The target is the SWIRM domain of the Arabidopsis thaliana transcriptional adapter ADA2a.

Target sequence: PRIYSGLDTWDVDGLLGADLLSETEKKMCNETRILPVHYLKMLDILTREIKKGQIKKKSDAYSFFKVEPSKVDRVYDMLVHKGIGDST

Starting minibinder: SSDGFIAQVKPQGKDEDGKVKYIVQIKDSKGNVAVLNIESKEPYDKEFMMKKIKEGLEKFGKKEKTAKDVAEKLKKYLKEKYDLDVEIQELN

In silico complex, binder last:
Amino acid sequence: PRIYSGLDTWDVDGLLGADLLSETEKKMCNETRILPVHYLKMLDILTREIKKGQIKKKSDAYSFFKVEPSKVDRVYDMLVHKGIGDST
Amino acid sequence: SSDGFIAQVKPQGKDEDGKVKYIVQIKDSKGNVAVLNIESKEPYDKEFMMKKIKEGLEKFGKKEKTAKDVAEKLKKYLKEKYDLDVEIQELN
Repeated sequence: PRIYSGLDTWDVDGLLGADLLSETEKKMCNETRILPVHYLKMLDILTREIKKGQIKKKSDAYSFFKVEPSKVDRVYDMLVHKGIGDST
Repeated sequence: SSDGFIAQVKPQGKDEDGKVKYIVQIKDSKGNVAVLNIESKEPYDKEFMMKKIKEGLEKFGKKEKTAKDVAEKLKKYLKEKYDLDVEIQELN
């Protein structure tokens, strides 16, 4: 039998800002424990700094945030999937 | 009514030390959100936490006008009354 985590009551559904997220975005936020409002703020910052040319690759983004780089990576990848920034 | 502020309480399970964790989001009338990360040595459940958050909003929401200012007052209140450790999360 599979082990079900009864501790996985963490679910961003119903949290402020969650209704603006796709199911894929919610899944990422649940896995990384990034709040929807925090994620939306990170997207906003990334979008602006990419368009300004200040961010050209993932590692350029790390200094803009206080969260660990692995979380920044996940948000950056999500942004690229949305068609913002250089996927190449 | 408790107009001007909406609060949500989300349980986060327990940490390695057995402390119960919560996230509390407070939205003010302008739509700004303050986020409180709360750790509790006592195993307070969600209903208890929501009640104490509402008590604090009632105490401070009439004088304070922003989610951030209410969150700062609530942080001190919860520590003094219930020994709750509160961190107000920076959203950047």

All structures and outcomes described here are computed predictions, not laboratory measurements.

## Variant 1

The binder takes K to H at position 10, Q to W at 12, L to S at 91 and N to W at 92, and scores below the starting design. The original residues touch target W10, D11, L15, H38 and K66. The variant cannot be placed reliably, so no single substitution can be blamed.

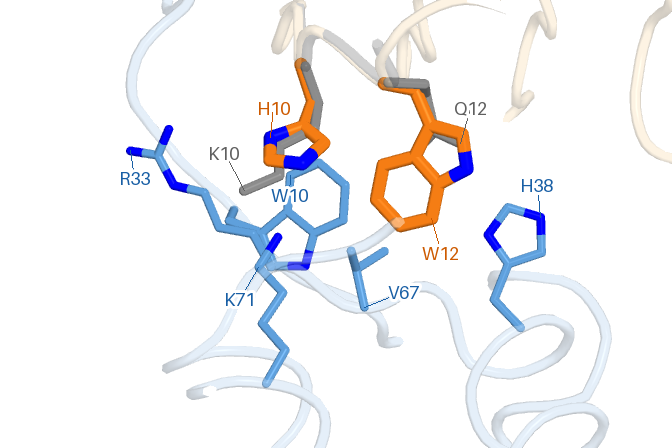
K to H at 10 and Q to W at 12, with the old binder overlaid on the new pose: old side chains gray, new ones orange, and target W10, R33 and H38 blue. Each close-up shows one of several predicted models, with close polar atoms joined by dashes; only those that persist from model to model count as bonds in the text.

## Variant 2

Q to E at position 89 comes out behind the starting design in the prediction. This loop glutamine only grazes target L35 and H38. A negative charge may be unwelcome there, but the new pose is too uncertain to tell.

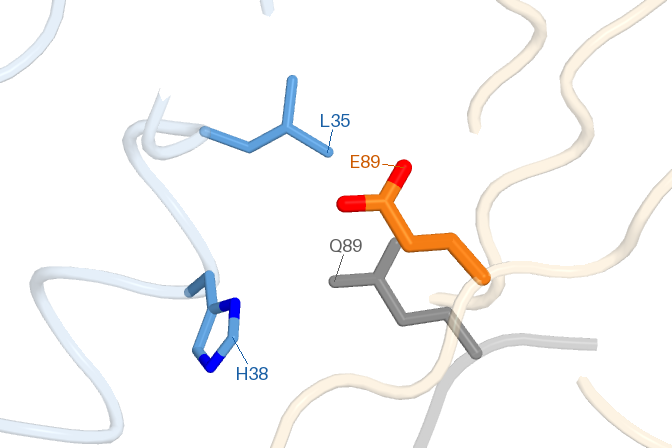
Q to E at 89, with target L35 and H38.

## Variant 3

Q to E at position 25 scores slightly above the start and becomes the current lead. On strand 2, Q25 rests against target L16. E25 also reaches target L15 and hydrogen bonds to the L16 backbone. Binder Q8 loses its hydrogen bonds to the backbone of target G14 and L16, perhaps offsetting some of the gain.

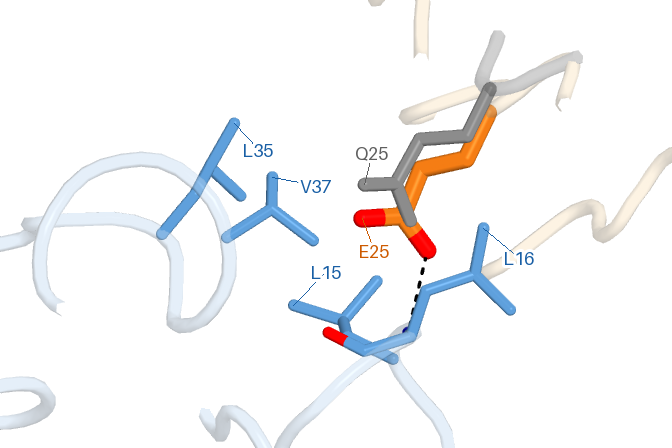
Q to E at 25, with target L15 and L16.

## Variant 4

With Q to V at position 8, Q to M at 12, E to K at 16 and Y to F at 77, the variant comes out far ahead in the prediction, and all four are kept.

On strand 1, V8 covers target L15 and L16, where glutamine reached only L16. Valine plausibly suits this nonpolar pair. Q12 lay against target W10, and M12 hydrogen bonds to it through its own backbone. Positions 16 and 77 make no lasting contact. The pose also shifts, so credit belongs to the set.

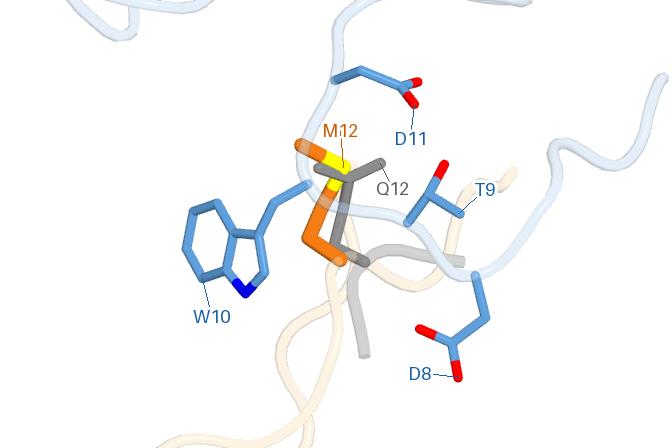
Q to M at 12, with target T9, W10 and D11.

## Variant 5

K to V at position 21, E to I at 39, P to K at 43 and Q to E at 89 together score far above the current lead and are carried forward.

Two charged residues without steady contacts give way to nonpolar ones: V21 on strand 2 meets target I3 and L7, and I39 on strand 3 meets I3, apparently extending the hydrophobic interface. Position 43 stays clear. As the pose shifts, E89 lies against target P1 and Y4 and hydrogen bonds to Y4. These new neighbors may explain why a substitution that hurt in variant 2 now fits.

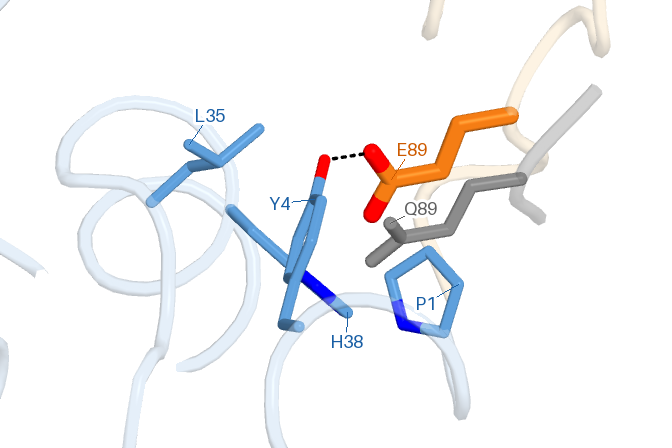
Q to E at 89, with target P1, Y4, L35 and H38.

## Variant 6

Combining V to K at position 8, M to Q at 12, V to K at 21 and E to D at 90 puts the variant far behind in the prediction. Positions 8 and 12 both lose target L15, and K21 leaves target I3 and L7. D90 preserves a salt bridge to target K66. Lost hydrophobic contact probably outweighs several new polar interactions.

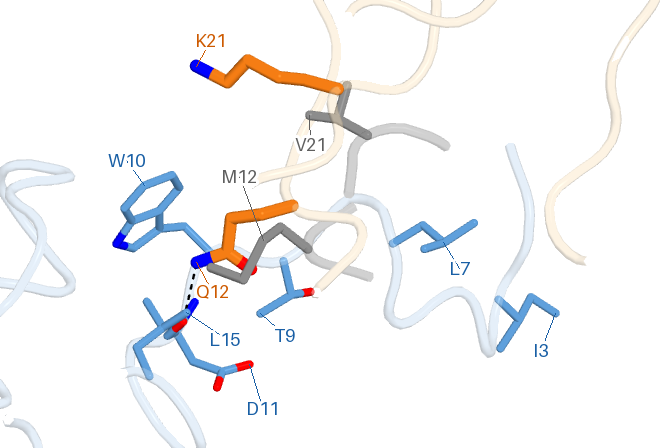
M to Q at 12 and V to K at 21, with target I3, L7, W10 and L15.

## Variant 7

This variant carries K to E at position 14, N to E at 37, D to E at 85 and L to I at 91, and scores far below the current lead. Position 14 keeps its backbone bonds to target D8, 85 stays out of contact, and 37 and 91 touch more target residues. Hydrogen bonds to target T9, Y4 and K41 disappear from binder positions 12, 89 and 91, respectively, but the contacts do not clearly explain so large a drop.

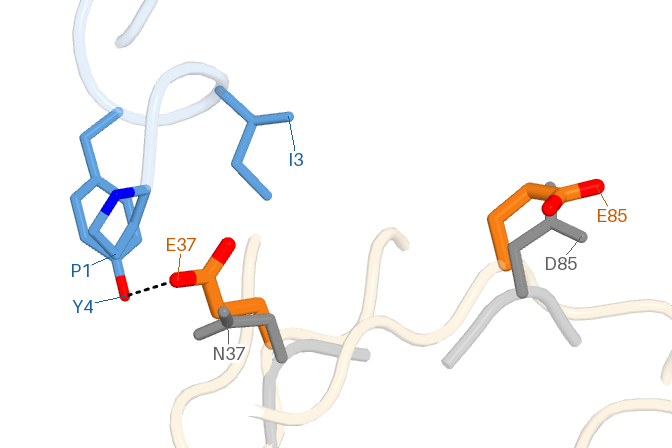
N to E at 37 and D to E at 85, with target P1, I3 and Y4.

## Variant 8

K to R at position 14, I to M at 23, E to L at 25 and K to I at 27 come out far behind in the prediction. No dependable pose emerges. In the current lead, I23 contacts target Y4 and W10, while E25 makes a hydrogen bond that a leucine side chain cannot. Disturbing either could contribute.

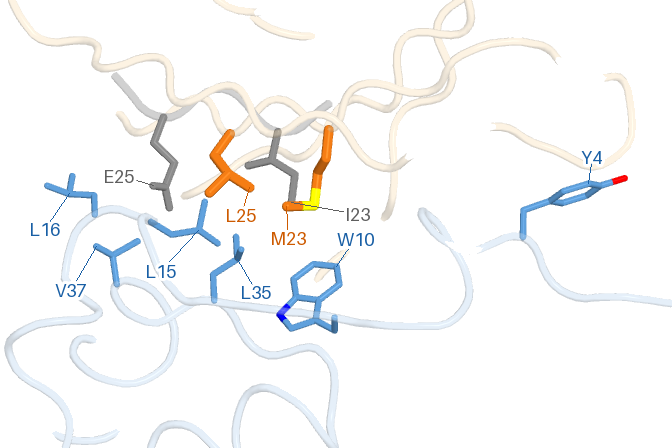
E to L at 25 and I to M at 23, with target Y4, W10 and L16.

## Variant 9

After K to S at position 16, E to V at 25, N to Y at 37 and N to Y at 92, the binder scores far below the current lead. Position 16 still just brushes target G6. Positions 25, 37 and 92 remain in contact but lose hydrogen bonds to target L16, Y4 and K66, respectively, and binder E89 loses its bond to Y4. Nonpolar contact seems a poor replacement for these bonds.

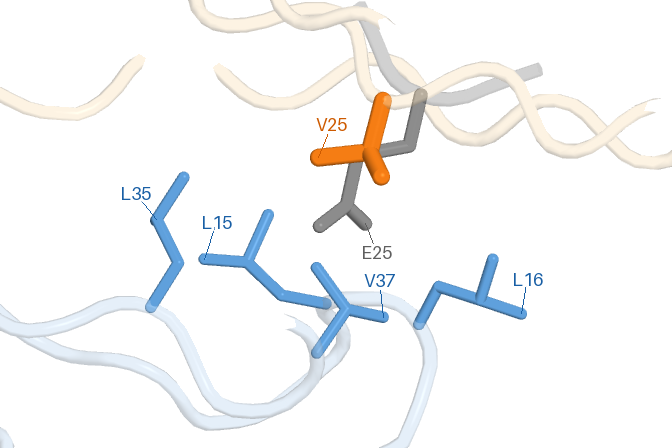
E to V at 25, with target L16 and V37.

## Variant 10

V to Y at position 20, E to Q at 25, I to T at 39 and K to E at 43 score about level with the current lead, which stays. Q25 retains the hydrogen bond to the backbone of target L16, suggesting that the bond matters more than the charge. T39 nearly loses target I3, and positions 20 and 43 lie off the interface.

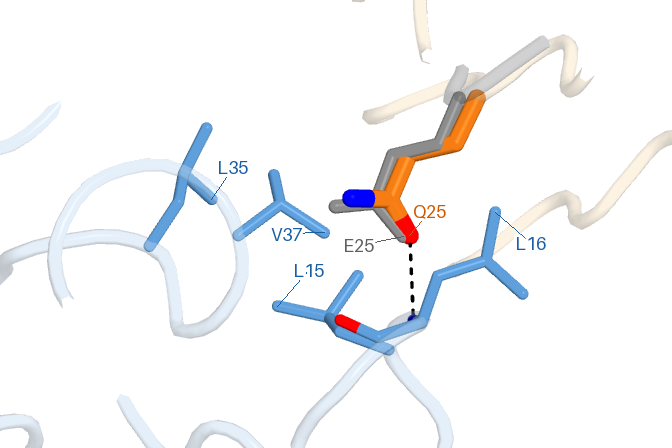
E to Q at 25, with target L15 and L16.

## Variant 11

V to Y at position 20, E to K at 47, K to A at 75 and E to D at 90 leave the prediction essentially unchanged and are not kept. Of these positions, only 90 engages the target, and its shorter acidic side chain still pairs with target K66.

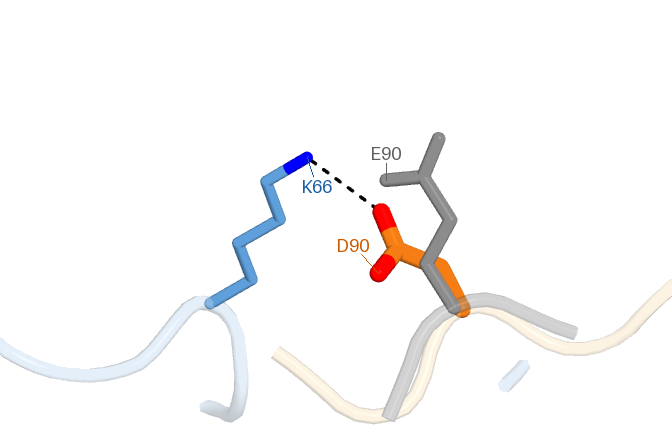
E to D at 90, with target K66.

## Variant 12

With V to W at position 8, G to W at 13, K to Y at 16 and E to L at 25, the variant falls far behind in the prediction. Its placement is uncertain. V8 had fitted against target L15 and L16, and G13 had skimmed target L7, D8 and T9, so tryptophans might crowd strand 1. Leucine also removes the hydrogen-bonding group at 25.

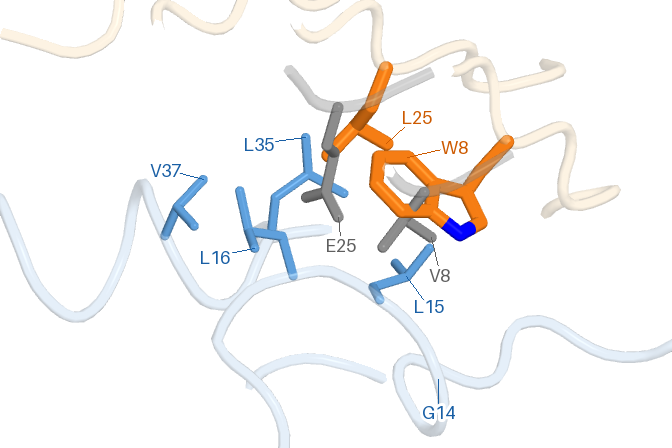
E to L at 25 and V to W at 8, with target G14, L15 and L16.

## Variant 13

A variant with K to A at position 27, E to K at 47, K to A at 75 and E to D at 90 scores slightly above the current lead and replaces it. D90 keeps the salt bridge to target K66, and binder I23 gains target L35. Comparison with variant 11 hints at a role for A27, although the two also differ at 20. Like K27, it hardly reaches target L16, so its contacts offer no explanation.

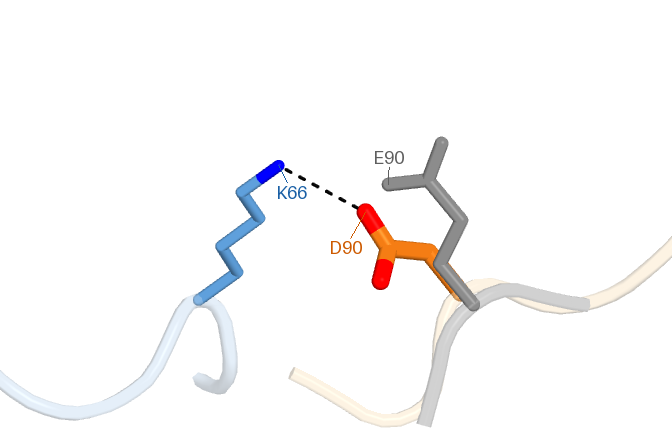
E to D at 90, beside target K66.

## Variant 14

V to K at position 21, I to S at 39, K to F at 52 and A to K at 75 score far below the current lead. K21 still touches target L7, but S39 loses target I3, and binder V8 and M12 lose target L15. Helix positions 52 and 75 make no steady contact. As in variant 6, reduced hydrophobic contact is a plausible cause.

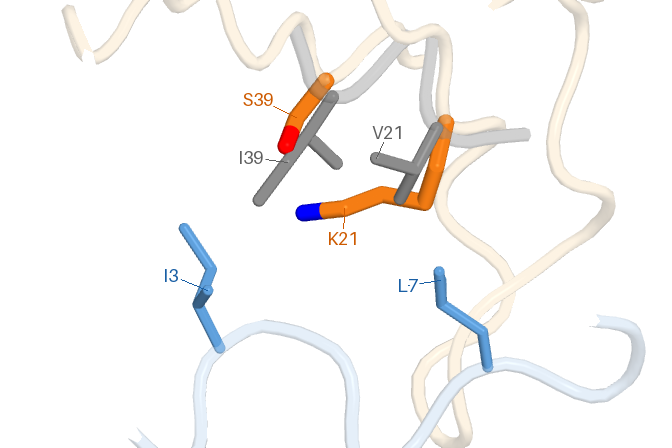
V to K at 21 and I to S at 39, with target I3 and L7.

## Variant 15

The binder takes G to L at position 13, K to W at 14, V to M at 35 and E to R at 89, and comes out far behind in the prediction. Previously, the K14 backbone bonded to target D8, V35 met target L35, and E89 bonded to target Y4. Added bulk or reversed charge could disrupt these contacts, but no trustworthy pose shows how.

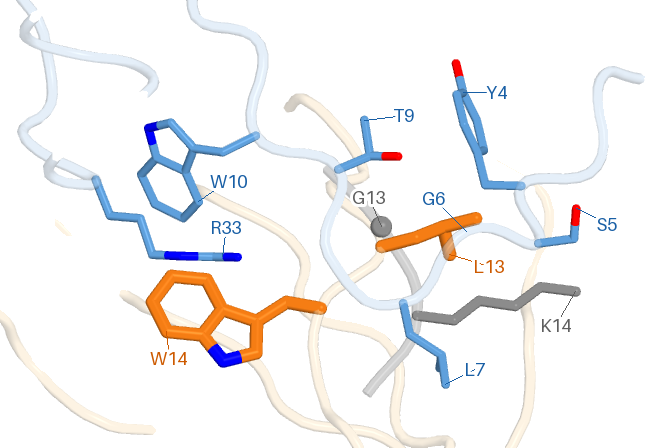
G to L at 13 and K to W at 14, with target L7, T9 and W10.

## Variant 16

F to Y at position 5, P to L at 11, V to Y at 20 and K to E at 30 roughly tie with the current lead and are not adopted. None of these positions holds a steady target contact before or after, consistent with the neutral result.

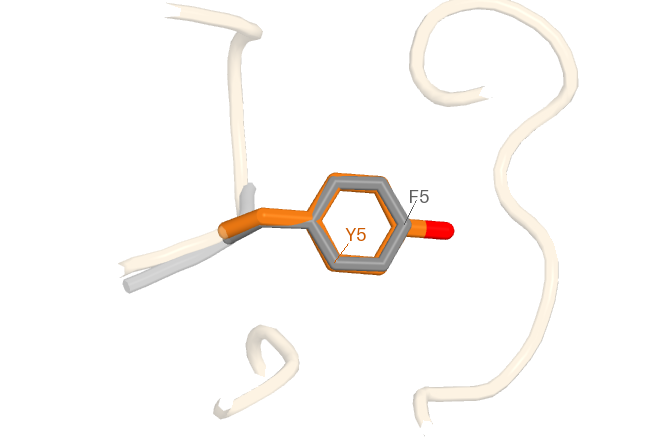
F to Y at 5, with no target residue near enough to draw.

## What the predictions favor

The best design is variant 13, which also inherits the substitutions of variants 3, 4 and 5. It scores far above the start and has a confidently predicted interface.

Final sequence: SSDGFIAVVKPMGKDKDGKVVYIVEIADSKGNVAVLNIISKEKYDKKFMMKKIKEGLEKFGKKEKTAKDVAEKLAKFLKEKYDLDVEIEDLN

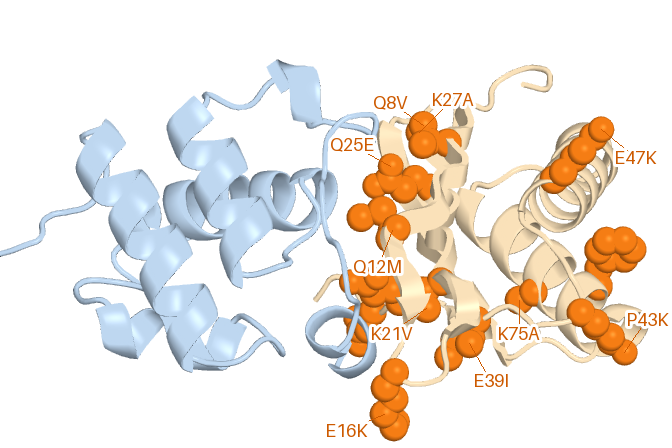
The final complex, with the target pale blue, the binder pale orange and side chains that differ from the start as orange spheres.

The predictions favor a sheet face of moderately sized nonpolar side chains. Binder V8 and M12 cover target W10, L15 and L16. Binder V21, I23 and I39 cover target I3, Y4 and L7, while binder V33 and V35 meet target V37 and L35.

Polar contacts complete the interface. Strand 1 hydrogen bonds along target D8, T9, D11 and D13. The favored binder has E or Q at 25 for the backbone of target L16, E at 89 for target Y4 in this pose, and either acid at 90 for target K66. It also retains N37, L91 and N92 against target Y4, H38 and K66, respectively.

Although the evidence comes from combined substitutions, the predictions argue against lysine at 8 or 21, bulky residues at 8 or 13, a nonpolar residue at 25, arginine at 89 and aromatic residues at 92.